Researcher: Which surface of the target does this nanobody cover?

Modeller: A largely helical patch and its neighbouring loops on a eukaryotic N6-adenine methyltransferase, where hydrophobic side chains lie among polar and charged ones. All structures and binding outcomes here are predictions, with no experiment behind them.

Researcher: The target sequence is: MDSPNEPVASVMDIPRKNRFLARTREKWELNQYWYAPSTIAMLTKEIEEHATKVAFLSTPSVWFSLDNQEIKQRSFFFDVDIQWEKHSNFVNWNYNQPTQIEVKMHHEFDCVVIDPPFVTSEVWAKYAEATLLLLKDGGKIILSTIPENAQILKQMLNVEPQTFQPSVPHLVYQYKFFTNYNSTNFSSVNPEVESC

The starting nanobody, numbered sequentially rather than by an antibody scheme, is: EVQLVESGGGLVQPGRSLTLSCAASGFTIEYALMGWYRQAPGKQRELVAAIFISLKLYADSVKGRFTISRDNAKNSIYLQMNSLRPEDTALYYCARGYPFYTQEGAVWGQGTQVTVSS

Predicted complex (target, then binder):
């Protein structure tokens, strides 16, 4: 494993899986479940290939994991967890008041990434309202949830399930990714997830 | 089968009011993007008002005069049209769409005529 006194080459031989995950524990009281490092890497790759200004709704792990500094600086993460309240790209946002978003942010984002703490249609409706306010015309949506939500989310957000499944280590059931566009990256099989 | 049935159109004098209704069957409207569109003769179909969960959107030409609403128990949307003007004369359609407006894949009603004339 890493040694604090090892050369940089030794650190690279045992790559850290994800710096956000190494420093940020899941808070059970907020129902946080983080994506696996490889899933975050796929998400950041997809985002950096197709987006320029992103709203991350309850997905701080993905914002923190962006490598492209221009996209990162233009983008914002929205969350109720105030541990990030001093961060300039943080928006303190409670999904129970989903439309409480500054007007200057309305229709400003070309991509919205969504992972709510709960899977009910009532919670999804709140995230859908926020998404409609934030997203530009023709904007892209990436979300993850249970497969049973496919029909209602087609109605709410015009999304369809994708082949690449997220790995969420502490979640007891399997999510799918859903998008409102075709993605080459999400058309591949995630080798960390057993296909049915 | 998904169906939308509009009602409430008619002939009315300028300055008066009408309420249009749209009853949906074959799906639940609570979480759907629903809208009212209108088409005057020789013109393109245009959005009048839309409702999505709690969000409402209005064309600039009708703001302050028209109000969209939804009744989930009746699986219906309504358009309250106040202070009607001759330029509001059109065939009014109810539609179920998807967010970020697209006519492809939308479900349309048959329309109800509204005629505003003195």
């Amino acid at each position: 494993m890493d040694s604090p006194n090892e050369p940089v080459a030794s650190v690279m031989d045992i790559p850290r899986k994800n710096r956000f995950l190494a420093r940020t524990r899941e808070k059970w009281e907020l129902n946080q479940y983080w994506y696996a490092p490889s899933t975050i890497a796929m998400l950041t790759k997809e985002i950096e290939e197709h987006a320029t200004k992103v709203a991350f709704l309850s997905t701080p792990s993905v914002w923190f994991s962006l490598d492209n500094q221009e996209i990162k600086q233009r983008s914002f993460f929205f969350d109720v967890d105030i541990q990030w309240e001093k961060h300039s790209n943080f928006v303190n946002w409670n999904y129970n008041q989903p439309t409480q978003i500054e007007v200057k942010m309305h229709h400003e984002f070309d991509c919205v990434v969504i992972d709510p703490p709960f899977v009910t249609s009532e919670v999804w409706a709140k995230y859908a309202e926020a998404t409609l306010l934030l997203l530009k015309d023709g904007g892209k949506i990436i979300l993850s949830t249970i497969p049973e939500n496919a029909q209602i989310l087609k109605q709410m957000l015009n999304v369809e399930p994708q082949t690449f499944q997220p790995s969420v280590p502490h979640l007891v059931y399997q999510y799918k990714f859903f998008t409102n566009y075709n993605s080459t990256n999400f058309s591949s099989v995630n080798p960390e997830v057993e296909s049915c | 089968e998904v169906q939308l049935v509009e009602s409430g159109g008619g002939l009315v004098q300028p300055g008066r009011s009408l309420t249009l209704s749209c009853a949906a069957s074959g799906f639940t409207i609570e979480y759907a993007l629903m809208g009212w569109y209108r088409q005057a003769p020789g013109k393109q179909r245009e959005l009048v008002a839309a409702i999505f969960i709690s969000l409402k959107l209005y064309a600039d030409s009708v703001k302050g005069r028209f109000t969209i609403s939804r009744d989930n128990a009746k699986n219906s949307i309504y358009l309250q049209m106040n202070s009607l003007r001759p330029e509001d004369t059109a065939l009014y359609y109810c539609a179920r769409g998807y967010p970020f407006y697209t006519q492809e894949g939308a479900v349309w009603g048959q329309g109800t005529q509204v005629t505003v004339s003195s």

The first trial is Y31F/L33Y, in CDR1. How does it fare?

Modeller: It is predicted to bind more tightly and becomes the running best. Without its hydroxyl, binder residue 31 still rests against target S121, A125, I152 and M156. Binder Y33 reaches target L132, whereas leucine has no steady partner. That added packing may explain the gain, though neither substitution is tested alone.

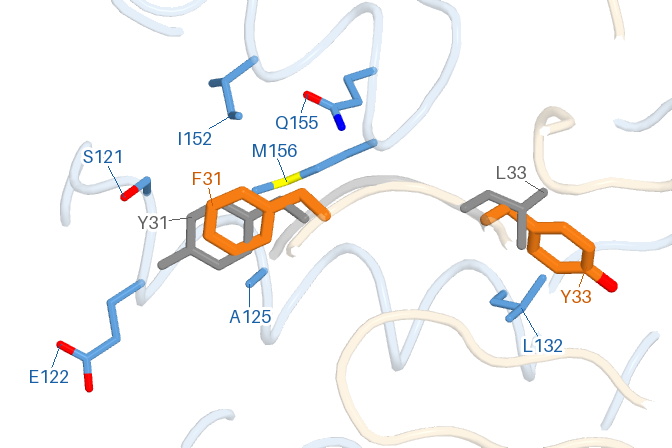
Y31F/L33Y near target A125, L132, I152 and M156, with old side chains gray, new ones orange and target residues blue. Each close-up shows one of several predicted models, with close polar atoms joined by dashes; some don't hold up in repeat predictions, and the text doesn't count them.

Researcher: What about T28L/L55F/F100V, one substitution in each CDR?

Modeller: Predicted affinity is far lower, and no reliable pose emerges. In the running best, binder T28 hydrogen-bonds through its backbone to target Q155, binder L55 lies against target T99, E129, L132 and L133, and binder F100 against target L132 and L135. Crowding at 55 or lost reach at 100 could contribute.

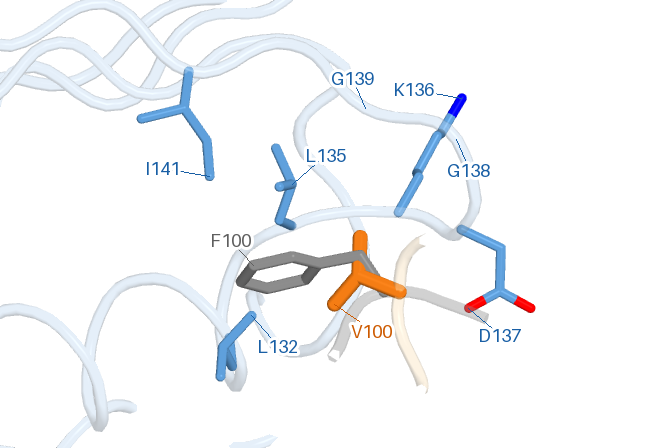
F100V beside target L132, L135 and I141.

Researcher: And F52L/I53V/Y98P?

Modeller: It comes out far behind in the prediction. All three positions keep their target partners: A128, L132 and M156 for binder 52, A125 and E129 for 53, and N158 for 98. Binder L55 gains a backbone hydrogen bond to target E129 but leaves target T99 and L133. These modest shifts don't explain so large a drop.

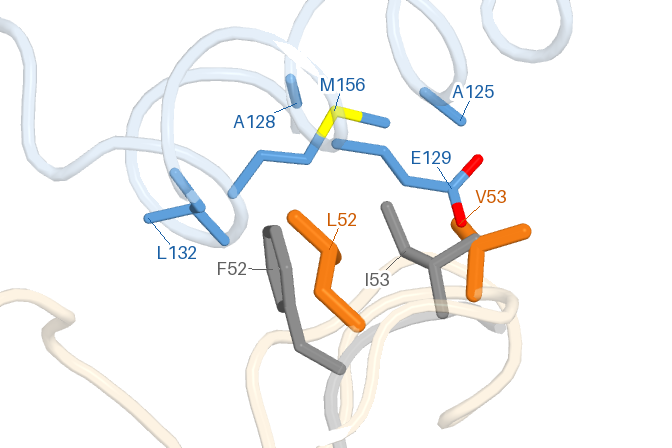
F52L/I53V with target A125, A128, E129, L132 and M156.

Researcher: How does Y33F/F52P/S54N compare?

Modeller: It is predicted to bind far more weakly, with no dependable placement. Proline removes the binder ring that covers target A128, L132 and M156, and may distort CDR2. Asparagine replaces binder S54, whose backbone and hydroxyl both hydrogen-bond to target E129. The effect of losing the hydroxyl at 33 cannot be separated from these.

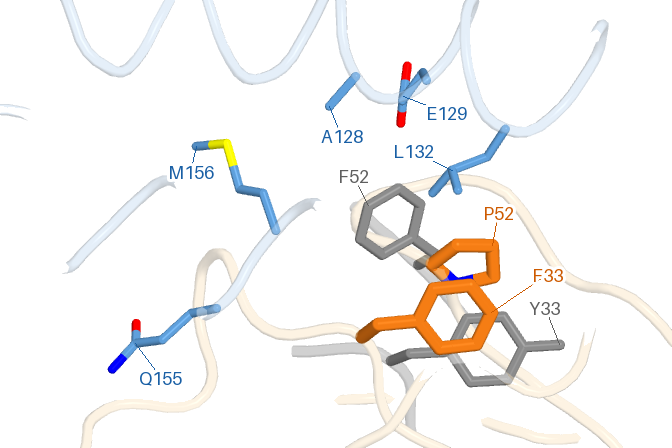
F52P/Y33F near target A128, E129, L132 and M156.

Researcher: What happens with A32G/F52I/I53G?

Modeller: Predicted affinity falls sharply, and the pose is uncertain. Binder A32 only grazes target Q155, but binder F52 and I53 together cover the target helix from A125 to L132. Shrinking both probably sacrifices packing, while two glycines may loosen the loops.

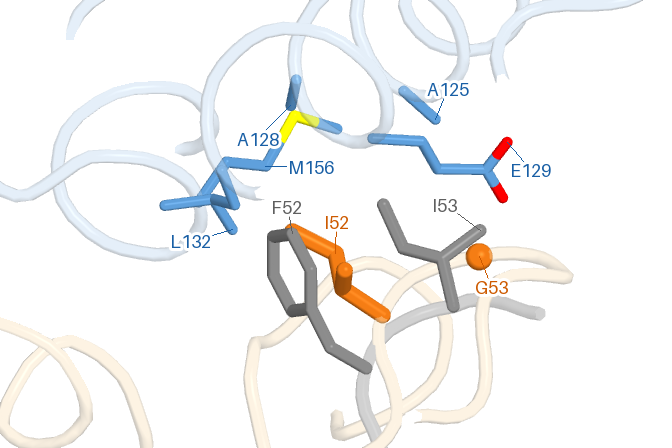
F52I/I53G beside target A125, A128, E129 and L132.

Researcher: And F31L/F52V/F100L?

Modeller: This lands far behind in the prediction, without a trustworthy pose. Three binder rings that meet hydrophobic target residues, including I152, M156, L132 and L135, become smaller aliphatic groups. Hydrophobicity alone seems insufficient, so size and shape probably matter somewhere in this set.

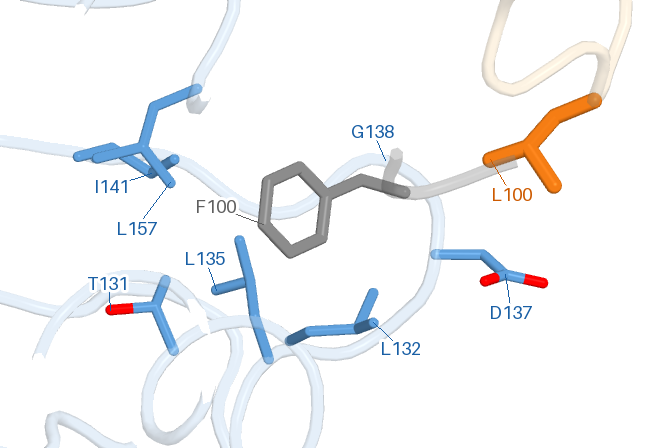
F100L, overlaid on the earlier design's pose, near target L132, L135 and I141.

Researcher: What does F52H/Y98T/F100H do?

Modeller: Binding is predicted to be much weaker, and the placement is unresolved. Histidine keeps a ring at 52 and 100, but its polar nitrogens may be poorly suited to target L132, L135 and M156. Threonine also shortens the binder side chain that meets target N158.

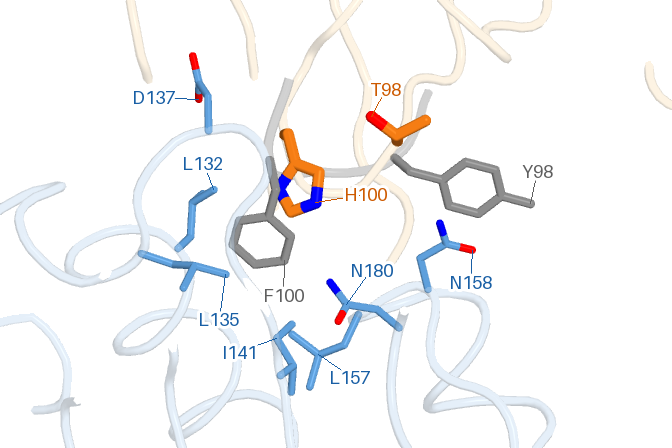
F100H/Y98T, overlaid on the earlier design's pose, near target L132, L135 and N158.

Researcher: How about I53F/P99W/F100Y?

Modeller: Predicted affinity is lower. Binder F53 adds target M156, and binder W99 settles against target T131 and L132, where proline only brushes L132 and M156. However, binder residue 100 trades target L132 and L135 for packing and a hydrogen bond with target H107, and binder F31 loses target A125. The extra bulk seems to rearrange the interface at a cost.

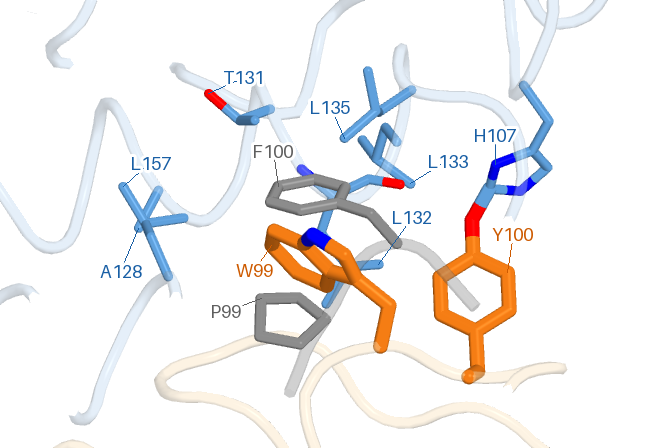
F100Y/P99W near target H107, T131, L132 and L135, with the old binder overlaid on the new pose.

Researcher: And F52M/I53M, both in CDR2?

Modeller: It is predicted to bind far more weakly. Binder M53 keeps target A125 and E129, but binder M52 holds only target L132 and M156, losing A128. Binder L55 also leaves target T99. Flexible methionines may fit this helix less snugly than a ring and a branched side chain.

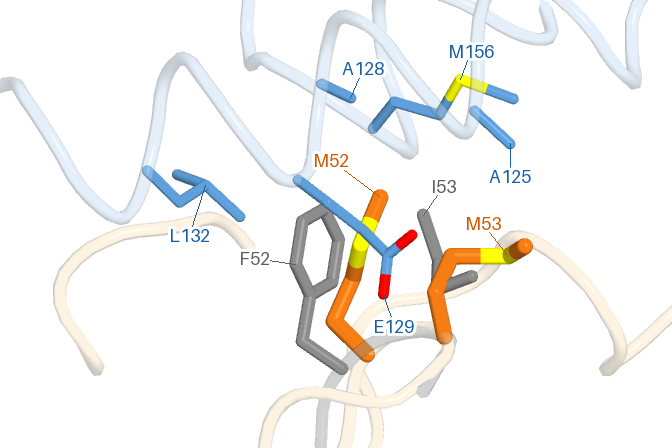
F52M/I53M with target A125, A128, E129, L132 and M156.

Researcher: What comes of A32S/S54K/Y98S?

Modeller: Predicted affinity is about the same, so the running best stands. Binder K54 keeps only the backbone hydrogen bond to target E129, and the new serines give up the light touch on target Q155 and the packing on N158. New hydrogen bonds may compensate: binder Y33 to the backbone of target M156, and the backbone of binder L55 to target E129.

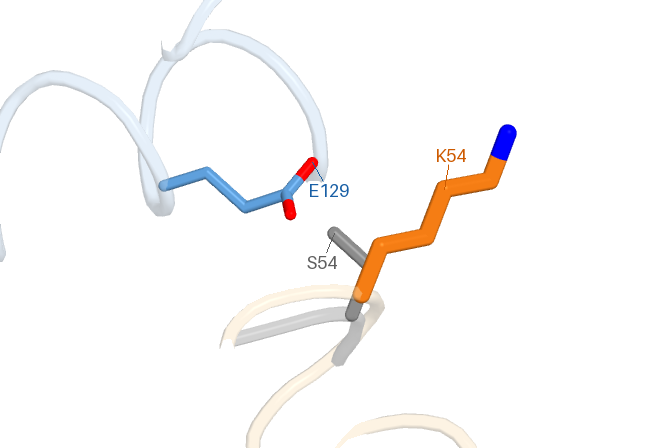
S54K beside target E129.

Researcher: And Y33F/F52W?

Modeller: It comes out far behind in the prediction. Binder residue 33 loses target L132, binder W52 exchanges target M156 for E129, and binder L55 leaves target T99 and L133. Tryptophan may be too bulky here, although the missing hydroxyl at 33 could also matter.

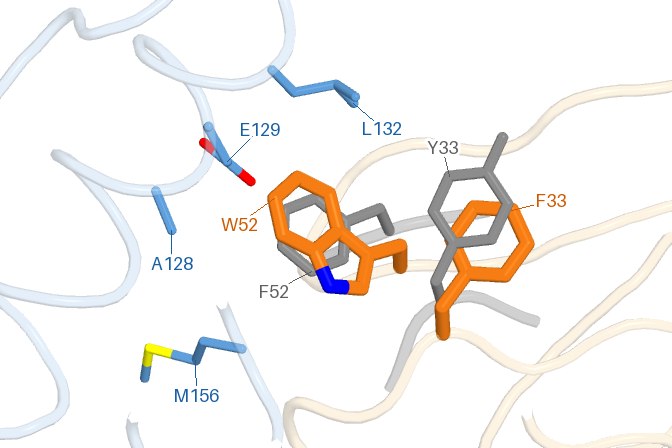
F52W/Y33F near target A128, E129, L132 and M156.

Researcher: How does F52L/Y98P/Y101S fare?

Modeller: Predicted affinity is higher, making this the running best. Binder Y101 has no steady partner, whereas S101 hydrogen-bonds to target D137 through both backbone and hydroxyl, a good match for a carboxylate. Positions 52 and 98 keep their partners, binder Y33 gains a backbone hydrogen bond with target Q155, and binder P99 reaches target L157. Since F52L/Y98P fares badly alongside I53V, the difference points to adding S101, keeping I53, or both.

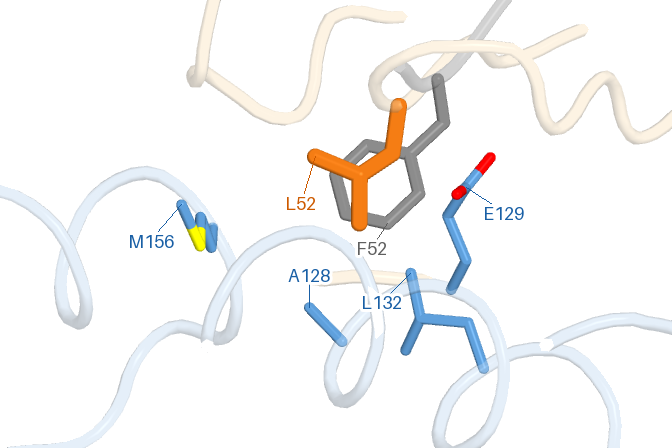
F52L with target A128, E129, L132 and M156.

Researcher: From there, what does I53V/F100G do?

Modeller: It is predicted to bind more weakly. In the running best, binder F100 spreads across target H107, L132, L135, K136 and D137, while glycine merely skims D137. Binder V53 still meets target A125 and E129, with one carbon fewer. Either loss of bulk could be responsible.

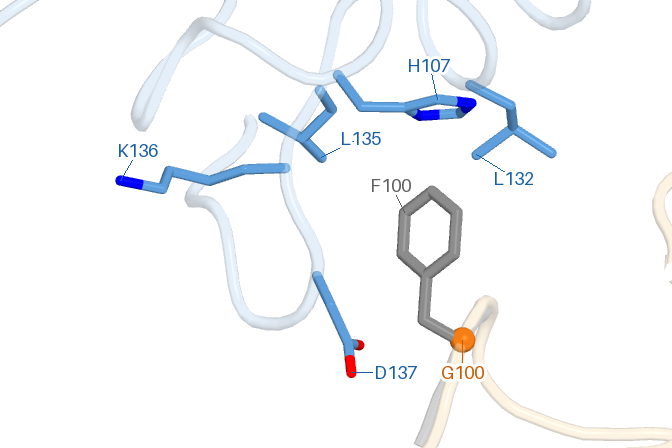
F100G beside target H107, L132, L135, K136 and D137.

Researcher: And Y33V/S54V/F100R?

Modeller: Predicted affinity is far lower, with no convincing pose. The valines remove the ring lying on target L132 and the hydroxyl bonded to target E129. Arginine might suit target D137, but it also brings charge to a site bordered by leucines. Any of these could contribute.

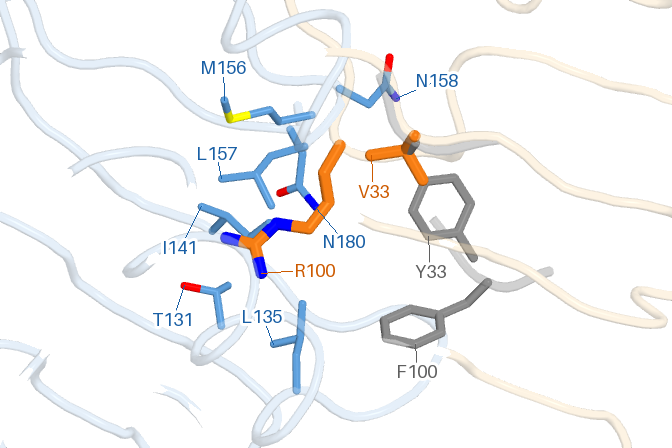
F100R/Y33V, overlaid on the earlier design's pose, near target L135, I141, M156 and L157.

Researcher: What about L52F/P98Y/F100G?

Modeller: It comes out ahead in the prediction and becomes the running best. Binder F52 adds target E129, binder Y98 adds target L157, and binder G100 exchanges ring packing for a backbone-to-backbone hydrogen bond with target G138. Binder L55 regains target T99 and L133 but loses L132, and binder F31 leaves target A125. Binder R96 replaces Y33 in bonding to the backbone of target Q155. Glycine may let CDR3 approach the target loop, but F100G also appears in a losing trial, so its value may depend on the accompanying residues.

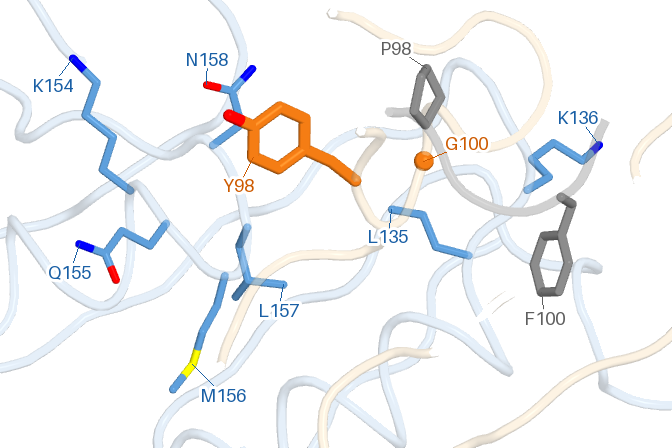
F100G/P98Y near target L135, K136, L157 and N158, with the old binder overlaid on the new pose.

Researcher: And Y33T/G100L?

Modeller: It is predicted to bind far more weakly. Binder T33 has no steady hold on target L132, and binder L100 only brushes target D137 and G138, losing the backbone hydrogen bond. The bonds from binder L55 to target E129 and binder R96 to target Q155 also disappear. Threonine may be too short, and leucine may obstruct this loop arrangement.

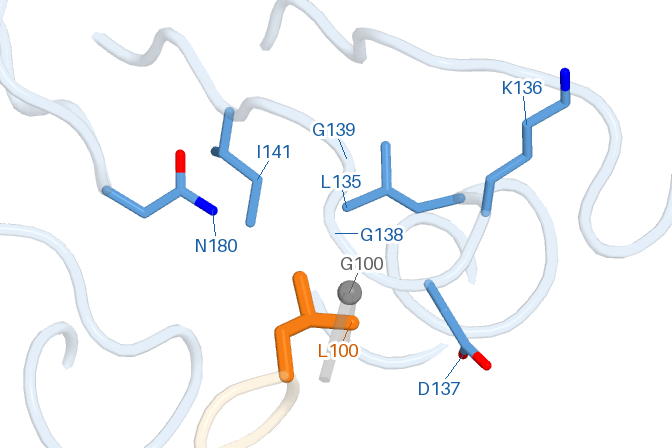
G100L beside target L135, D137, G138 and G139.

Researcher: Which design ranks highest overall?

Modeller: The one carrying Y31F/L33Y/F100G/Y101S relative to the start. Its predicted affinity is far higher, and its interface is modelled with confidence.

Its sequence is: EVQLVESGGGLVQPGRSLTLSCAASGFTIEFAYMGWYRQAPGKQRELVAAIFISLKLYADSVKGRFTISRDNAKNSIYLQMNSLRPEDTALYYCARGYPGSTQEGAVWGQGTQVTVSS

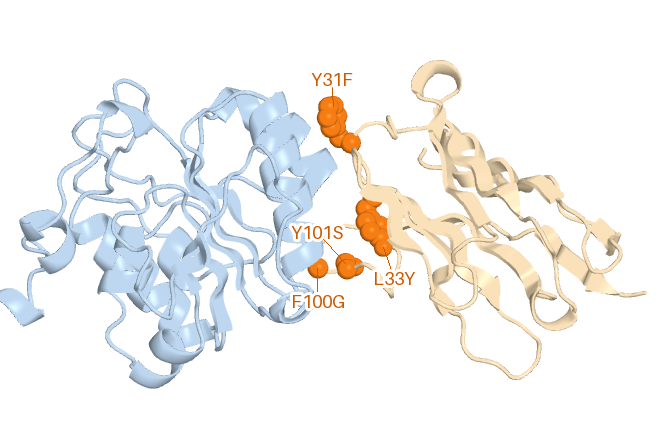
The whole final complex, with the target pale blue, the binder pale orange and side chains that differ from the start as orange spheres.

Researcher: So what does this target want from a binder?

Modeller: The predictions favor hydrophobic cover on the helices: binder F31 on target I152 and M156, binder Y33 on target L132, and binder F52 across target A128, L132 and M156. Branched binder I53 and L55 flank target E129, which accepts hydrogen bonds from binder S54, though that hydroxyl appears replaceable.

In CDR3, they favor binder Y98 and P99 against target L157, followed by small or polar residues. Binder G100 pairs with the backbone of target G138, while binder S101, T102 and Q103 hydrogen-bond to target D137.

They disfavor variants with small side chains at 33, replacements for I53, or anything tried at 52 other than phenylalanine or, in one setting, leucine. Because every trial combines substitutions, these preferences are firmer for the combinations than for any single position.